The target is the phage P4-associated integrase of Enterobacterales.

Target sequence: MPLNDMQIRRAKPEAKAYTLGDGQGLSLLIEPNGSKSWRFRYRFAGKPKMISLGVYPTITVADARSRRDDARKLVAEGKNPSEVRKEQKLAL

Starting nanobody, numbered sequentially along the chain: QLQLVESGGGLVQAGGSMRLSCAASRNIRSSLVGWHRQAPGKQRELVAKIEGSETDYADSVKGRFTISRDNTKNTVYLQMNSLKVEDTAVYYCAAVNKFLGVPYWGQGTQVTVSS

Here is the predicted structure of the unmutated complex.
Amino acid sequence: MPLNDMQIRRAKPEAKAYTLGDGQGLSLLIEPNGSKSWRFRYRFAGKPKMISLGVYPTITVADARSRRDDARKLVAEGKNPSEVRKEQKLAL
Amino acid sequence: QLQLVESGGGLVQAGGSMRLSCAASRNIRSSLVGWHRQAPGKQRELVAKIEGSETDYADSVKGRFTISRDNTKNTVYLQMNSLKVEDTAVYYCAAVNKFLGVPYWGQGTQVTVSS
């Protein structure tokens, strides 16, 4: 089930970190300190991988979904999103 | 997936004006958006680009073309003034977010400038 803005805002920190899924590999990680960050989990070359897509609320759920969709396109093209992200940082 | 749809092309006389629109299926405010064109038998070339408030233009169109953005409509415009026959081409909108650098392209819109 896709997250709505209410669910994201209402998510409270707990003793252990937990996640709320948005679908298609995207989730919101809520840490005990209250940090809310977007994670994208995928498989590449048969191995599970994960990248961070930014921190809520600076990166909204709409922004995170856009970044997730870009990452999914890369995987479909046989490219590793984590390596592409590393290259983009170096090019800036 | 992001969809880009160009519109506003057509036939115009030399010296005339035309405005192209590139409508995006989702928010592109964080994207670098460019207009490219491809004339028959030629390579596709960048015409104008916008990122945030920064704009840049090919030398061949400086002073005649203006790129602008309306983020409330997820739309980027290309205002083309003082059109010349050599501006005849298919005009393509492209968008890329620098986070992963994944490009998206529209299908293009024909601009024909008659003398």
């Amino acid at each position: 089930m896709p997250l709505n803005d209410m669910q994201i805002r209402r998510a409270k920190p707990e003793a252990k970190a937990y996640t709320l899924g948005d679908g298609q590999g995207l989730s919101l990680l809520i840490e005990p300190n209250g940090s809310k960050s977007w994670r994208f989990r995928y498989r590449f070359a048969g191995k599970p991988k994960m990248i961070s897509l930014g921190v809520y609320p600076t990166i909204t759920v709409a922004d995170a979904r856009s970044r997730r969709d870009d990452a999914r396109k890369l995987v479909a093209e046989g490219k590793n999103p984590s390596e592409v992200r590393k290259e983009q940082k170096l090019a800036l | 997936q992001l969809q880009l749809v160009e519109s506003g092309g057509g036939l115009v006389q030399a010296g005339g004006s035309m405005r192209l629109s590139c409508a995006a299926s989702r928010n592109i405010r964080s994207s670098l958006v460019g207009w490219h064109r491809q004339a028959p038998g030629k390579q596709r070339e960048l015409v104008a680009k916008i990122e945030g408030s920064e704009t840049d233009y090919a030398d061949s169109v400086k002073g005649r073309f203006t790129i602008s953005r309306d983020n409330t409509k997820n739309t980027v415009y290309l205002q083309m003034n003082s059109l010349k026959v050599e501006d005849t081409a298919v005009y393509y909108c492209a968008a890329v977010n620098k986070f992963l650098g994944v490009p998206y392209w529209g299908q293009g819109t024909q601009v024909t400038v008659s003398s």

All structures and binding outcomes here are computational estimates, and none has been measured.

## Round 1: V102E

The binder's V102, in CDR3, rests against the target's D70, K73 and L74. The prediction for V102E is a setback, so valine stays. The glutamate finds no lasting partner, the pose shifts, and the binder's R26 loses the target's S66 and D70. A carboxylate is probably unwelcome so near the acidic D70 and nonpolar L74.

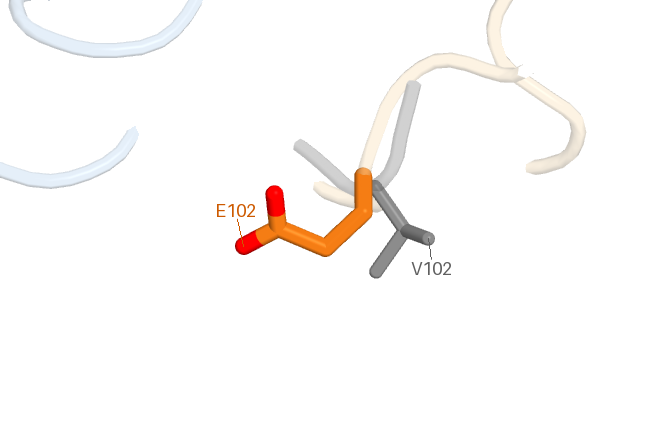
V102E with the old binder overlaid on the new pose, old side chain gray and new orange; target residues, blue in other close-ups, are too distant to appear. Throughout, dashed lines are the polar contacts of just the one model drawn; the description keeps to bonds found in a majority of the models.

## Round 2: S31Y and P103R

In CDR1, S31 has no stable contact, while P103 in CDR3 hydrogen-bonds through its backbone to the target's K73. With S31Y and P103R, the binder is expected to bind more avidly than the starting design, and both changes are carried forward. Y31 lies against the target's S66 and hydrogen-bonds to D70, while R103 meets the target's L90 and bonds to the backbone of A91. The longer side chains seem to extend the interface, though neither can be credited alone.

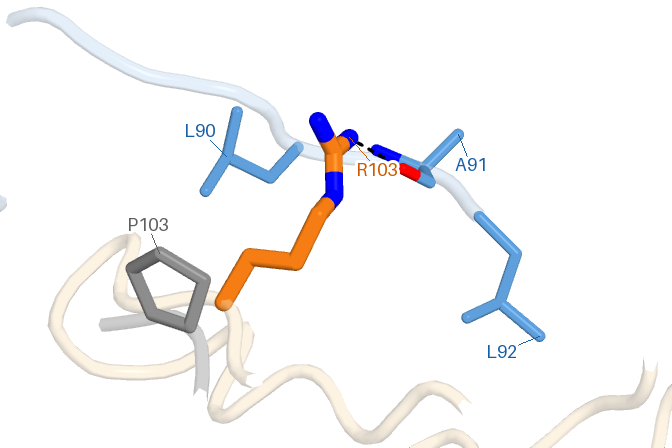
P103R beside the target's L90, A91 and L92.

## Round 3: R29K

R29 in CDR1 forms a salt bridge with the target's D63 and a hydrogen bond to the backbone of T58. Following R29K, the modelled complex shows impaired binding, so arginine stays. Lysine holds neither contact, and the binder's N27 lets go of the target's A62. Charge alone appears insufficient without arginine's reach and broad hydrogen-bonding head.

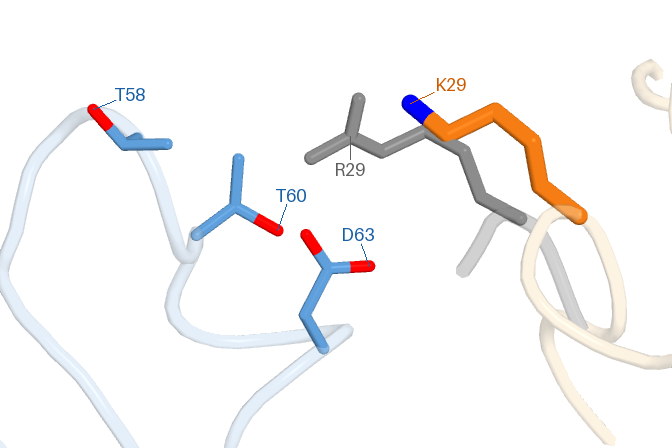
R29K with the target's T58, T60 and D63.

## Round 4: F99E

F99 in CDR3 sits against the target's S52, L53, R67 and R85. F99E is computed to be a neutral change and is not kept. The glutamate retains only R85, now with a salt bridge, which may make up for the lost ring packing.

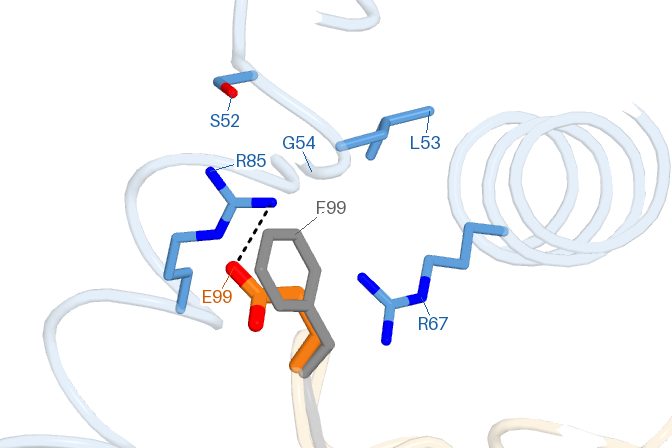
F99E among the target's S52, L53, G54, R67 and R85.

## Round 5: N97H

N97 in CDR3 touches the target's D70 and hydrogen-bonds to it. The binder with N97H is predicted to bind far less avidly than the best design so far, so asparagine remains. No reliable pose emerges from which to read new contacts. Perhaps the bulkier ring cannot fit where the amide does.

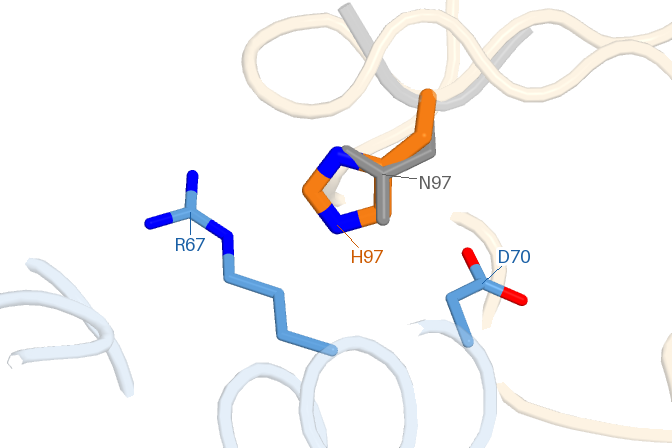
N97H overlaid on the earlier design's pose, with the target's R67 and D70.

## Round 6: R29S and Y104F

The binder's R29 holds the target's T58 and D63, while Y104 in CDR3 leans on the target's D70 and K73 and hydrogen-bonds to D70. After R29S and Y104F, predicted binding is severely impaired, and neither is kept. S29 only grazes D63, and F104 keeps its packing but has no hydroxyl to offer D70. Both polar losses plausibly matter, but their shares cannot be separated.

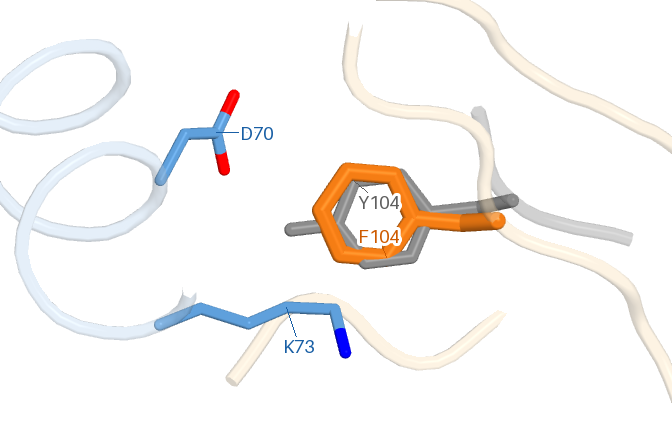
Y104F against the target's D70 and K73.

## Round 7: F99W

F99W enlarges the binder's ring that lies on the target's S52, L53, R67 and R85. The predicted effect is neutral, and phenylalanine stays. Tryptophan keeps those contacts, reaches G54 and hydrogen-bonds to the backbone of S52. The contacts do not explain why these additions bring no gain.

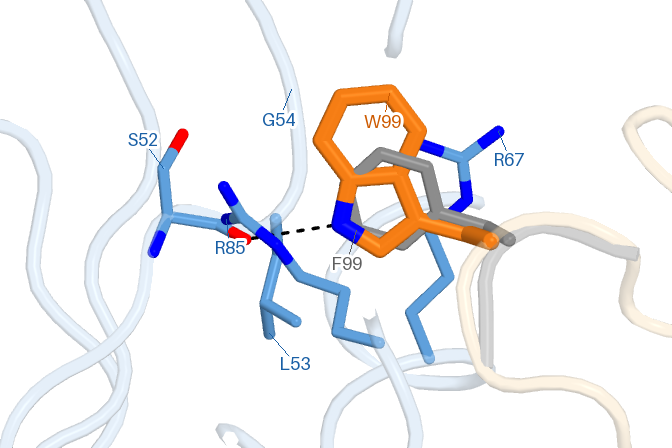
F99W with the target's S52, L53, G54, R67 and R85.

## Round 8: N97K and K98F

In CDR3, N97 bonds to the target's D70, and its neighbour K98 just brushes the target's L90. With N97K and K98F, the binder is expected to bind much less avidly than the best design so far, and the pair is dropped. K97 forms a salt bridge with D70, while F98 takes up the target's L53, R67 and R85. The pose shifts, and the binder's R26 loses its salt bridges to the target's D69 and D70. That rearrangement may outweigh the gains, though either change could be responsible.

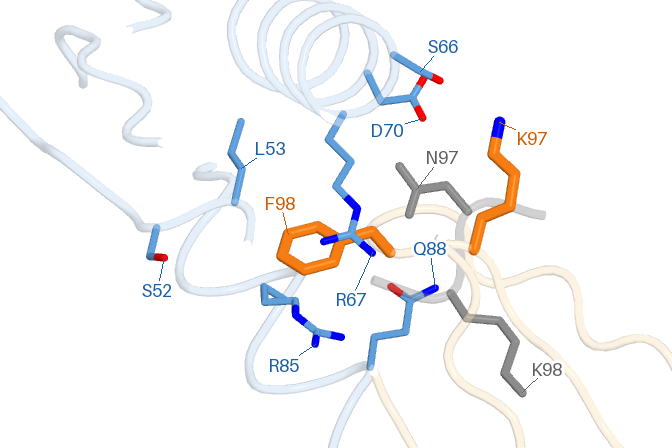
N97K and K98F amid target residues including L53, R67, D70 and R85.

## Round 9: V33Y

V33 in CDR1 makes only glancing contact with the target's L92. Following V33Y, the complex shows greatly weakened binding in the prediction, so valine is retained. Tyrosine gains no stable contact, and the binder's R26 and R29 lose their hydrogen bonds to the target's backbone. The large ring may disturb how CDR1 is seated.

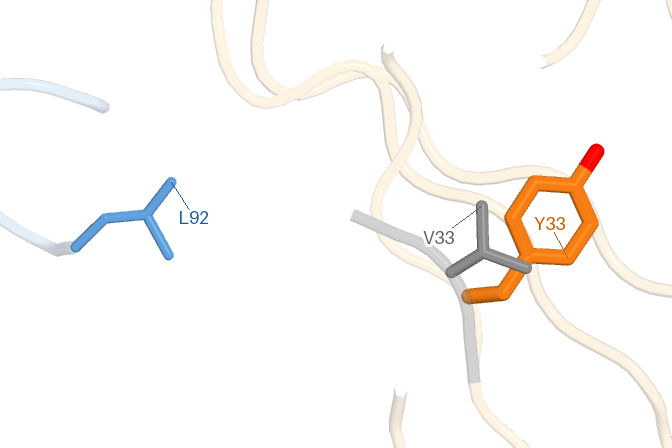
V33Y with the target's L92.

## Round 10: F99L

F99L puts a branched aliphatic side chain where the binder's ring meets the target's S52, L53, R67 and R85. This is a predicted improvement, and it becomes the best design so far. Leucine keeps L53, R67 and R85, and the binder's Y31 now also packs against the target's D70. Leucine may fit better between L53 and the arginine stems. The Y31 contact is unlikely to be the whole reason, since it also appears with F99E.

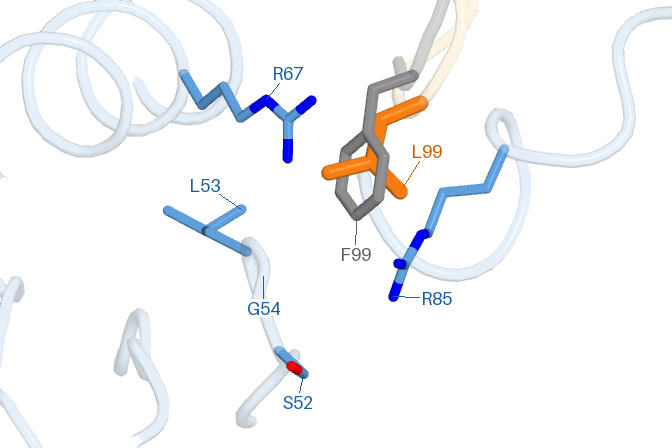
F99L among the target's S52, L53, G54, R67 and R85.

## Round 11: N97D

N97D turns the binder's amide, hydrogen-bonded to the target's D70, into a carboxylate of similar shape. This binder is predicted to bind far less avidly than the best design so far and is set aside. D97 gains a salt bridge to the target's R67 but sits close to the like-charged D70. Repulsion and the loss of a hydrogen-bond donor are the likely costs.

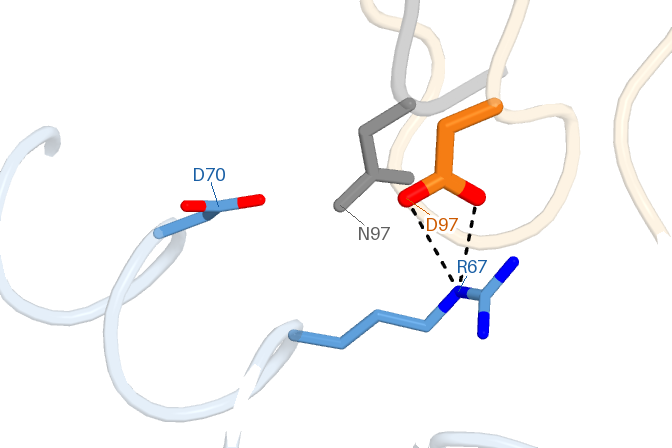
N97D beside the target's R67 and D70.

## Round 12: R26Y and L32W

In CDR1, R26 forms salt bridges with the target's D69 and D70 and bonds to the backbone of S66. The binder's L32 rests on the target's L92. Following R26Y and L32W, modelled binding falls sharply, and both are discarded. Y26 lies on S66 and D69 and hydrogen-bonds to D70, but the salt bridges are gone, and W32 hardly meets L92. Losing a positive charge at this acidic patch probably hurts, although the tryptophan may contribute.

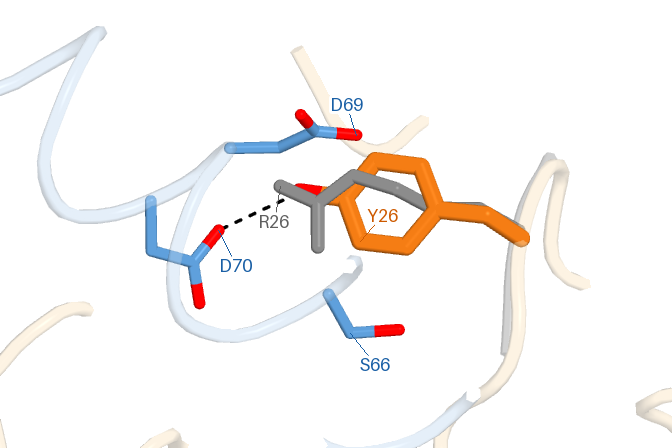
R26Y with the target's S66, D69 and D70.

## Round 13: S30N

S30 in CDR1 nestles against the target's D63. S30N comes out as a predicted setback, so serine stays. Asparagine only skims the target's I59, D63 and R67, and the binder's Y31 loses its hydrogen bond to the target's S66 backbone. A small side chain may let this loop sit closer to the helix.

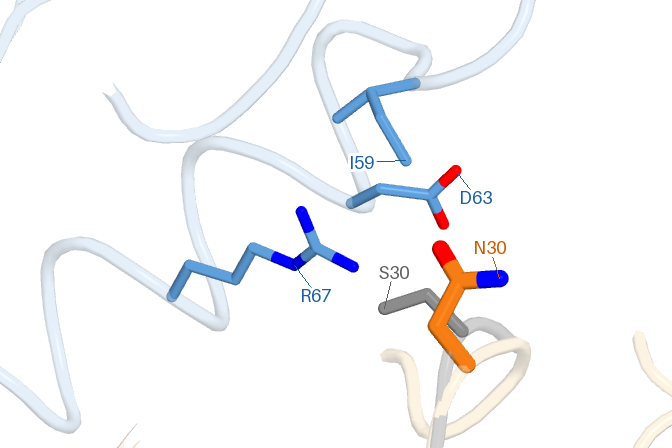
S30N near the target's I59, D63 and R67.

## Round 14: N97D and L99D

The binder's N97 bonds to the target's D70, and L99 sits among the target's L53, R67 and R85. With N97D and L99D, it is expected to bind far less avidly than the best design so far, and neither is adopted. The model settles on no trustworthy pose. Added negative charge near D70 is a plausible cause, but N97D is very costly alone, so this says little about L99D.

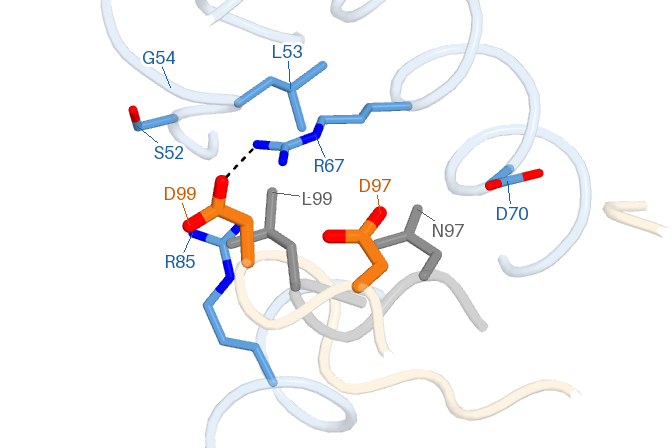
N97D and L99D with target residues including L53, R67, D70 and R85.

## Round 15: Y31S and V102Y

The binder's Y31 packs against and hydrogen-bonds to the target's S66 and D70, while V102 touches the target's L74. After Y31S and V102Y, computed binding is badly impaired, and the pair is rejected. The pose is too uncertain to assign contacts. Serine presumably gives up the tyrosine's interactions, and a ring at 102 may crowd the helix, but these effects are not separated.

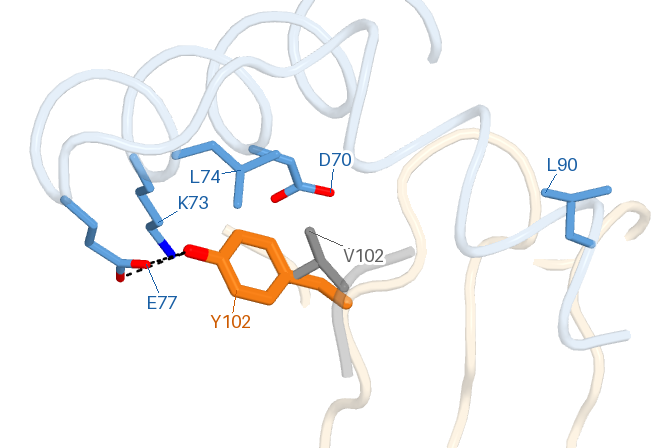
V102Y with the target's D70, K73, L74, E77 and L90.

## Round 16: V33L

V33L modestly enlarges the CDR1 residue that brushes the target's L92. The prediction is a setback, and valine stays. Leucine touches L92 just as lightly, so the contacts offer no explanation. Taken with V33Y, the result suggests limited room here.

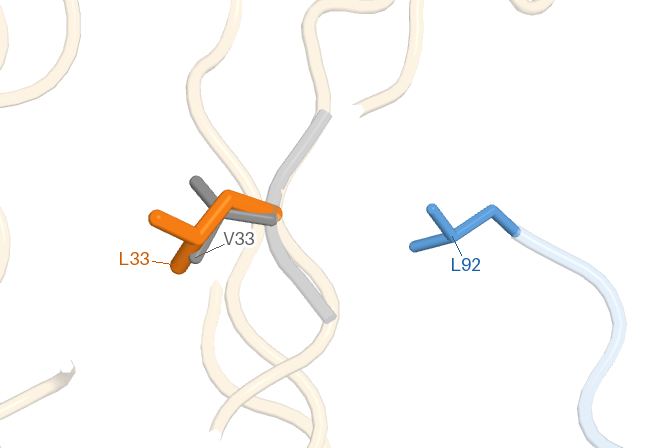
V33L beside the target's L92.

## The resulting design

The best design overall is that of round 10, carrying S31Y, P103R and F99L. It has a confidently modelled interface and is predicted to bind far better than the start.

Final sequence: QLQLVESGGGLVQAGGSMRLSCAASRNIRSYLVGWHRQAPGKQRELVAKIEGSETDYADSVKGRFTISRDNTKNTVYLQMNSLKVEDTAVYYCAAVNKLLGVRYWGQGTQVTVSS

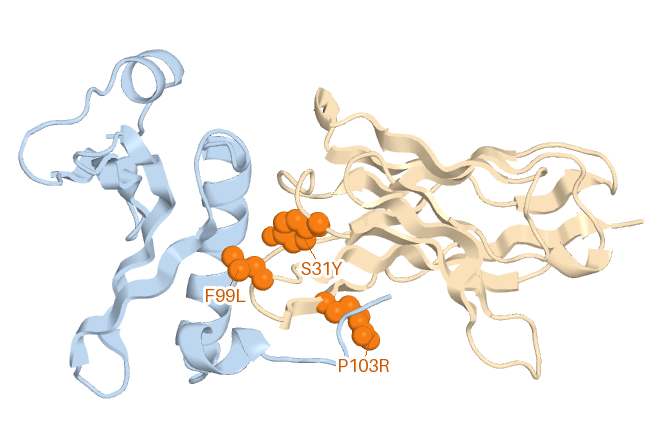
The whole final complex, target pale blue and binder pale orange, with the side chains changed by S31Y, P103R and F99L as orange spheres.

## What this target wants

The predictions favor a binder that meets the target's acidic helix face, D63, D69 and D70, with arginines and hydrogen-bond donors. The binder's R26 and R29 supply salt bridges, while Y31, N97 and Y104 converge on the target's D70. Single changes support arginine at 29 and asparagine at 97, whereas the evidence for 26, 31 and 104 comes from paired changes.

Around this polar centre, they favor moderately sized nonpolar side chains on the binder: L99 against the target's L53, R67 and R85, L100 against its A71, and V102 against its L74. Position 99 tolerates an aromatic ring or glutamate, though leucine ranks highest. The binder's R103 and L32 extend the interface to the target's loop at L90 and L92.

The predictions argue against acids at binder positions 97 and 102, histidine at 97, lysine at 29, and extra bulk at 30 or 33. They also advise against trusting a new salt bridge when it comes at the expense of CDR1's existing contacts.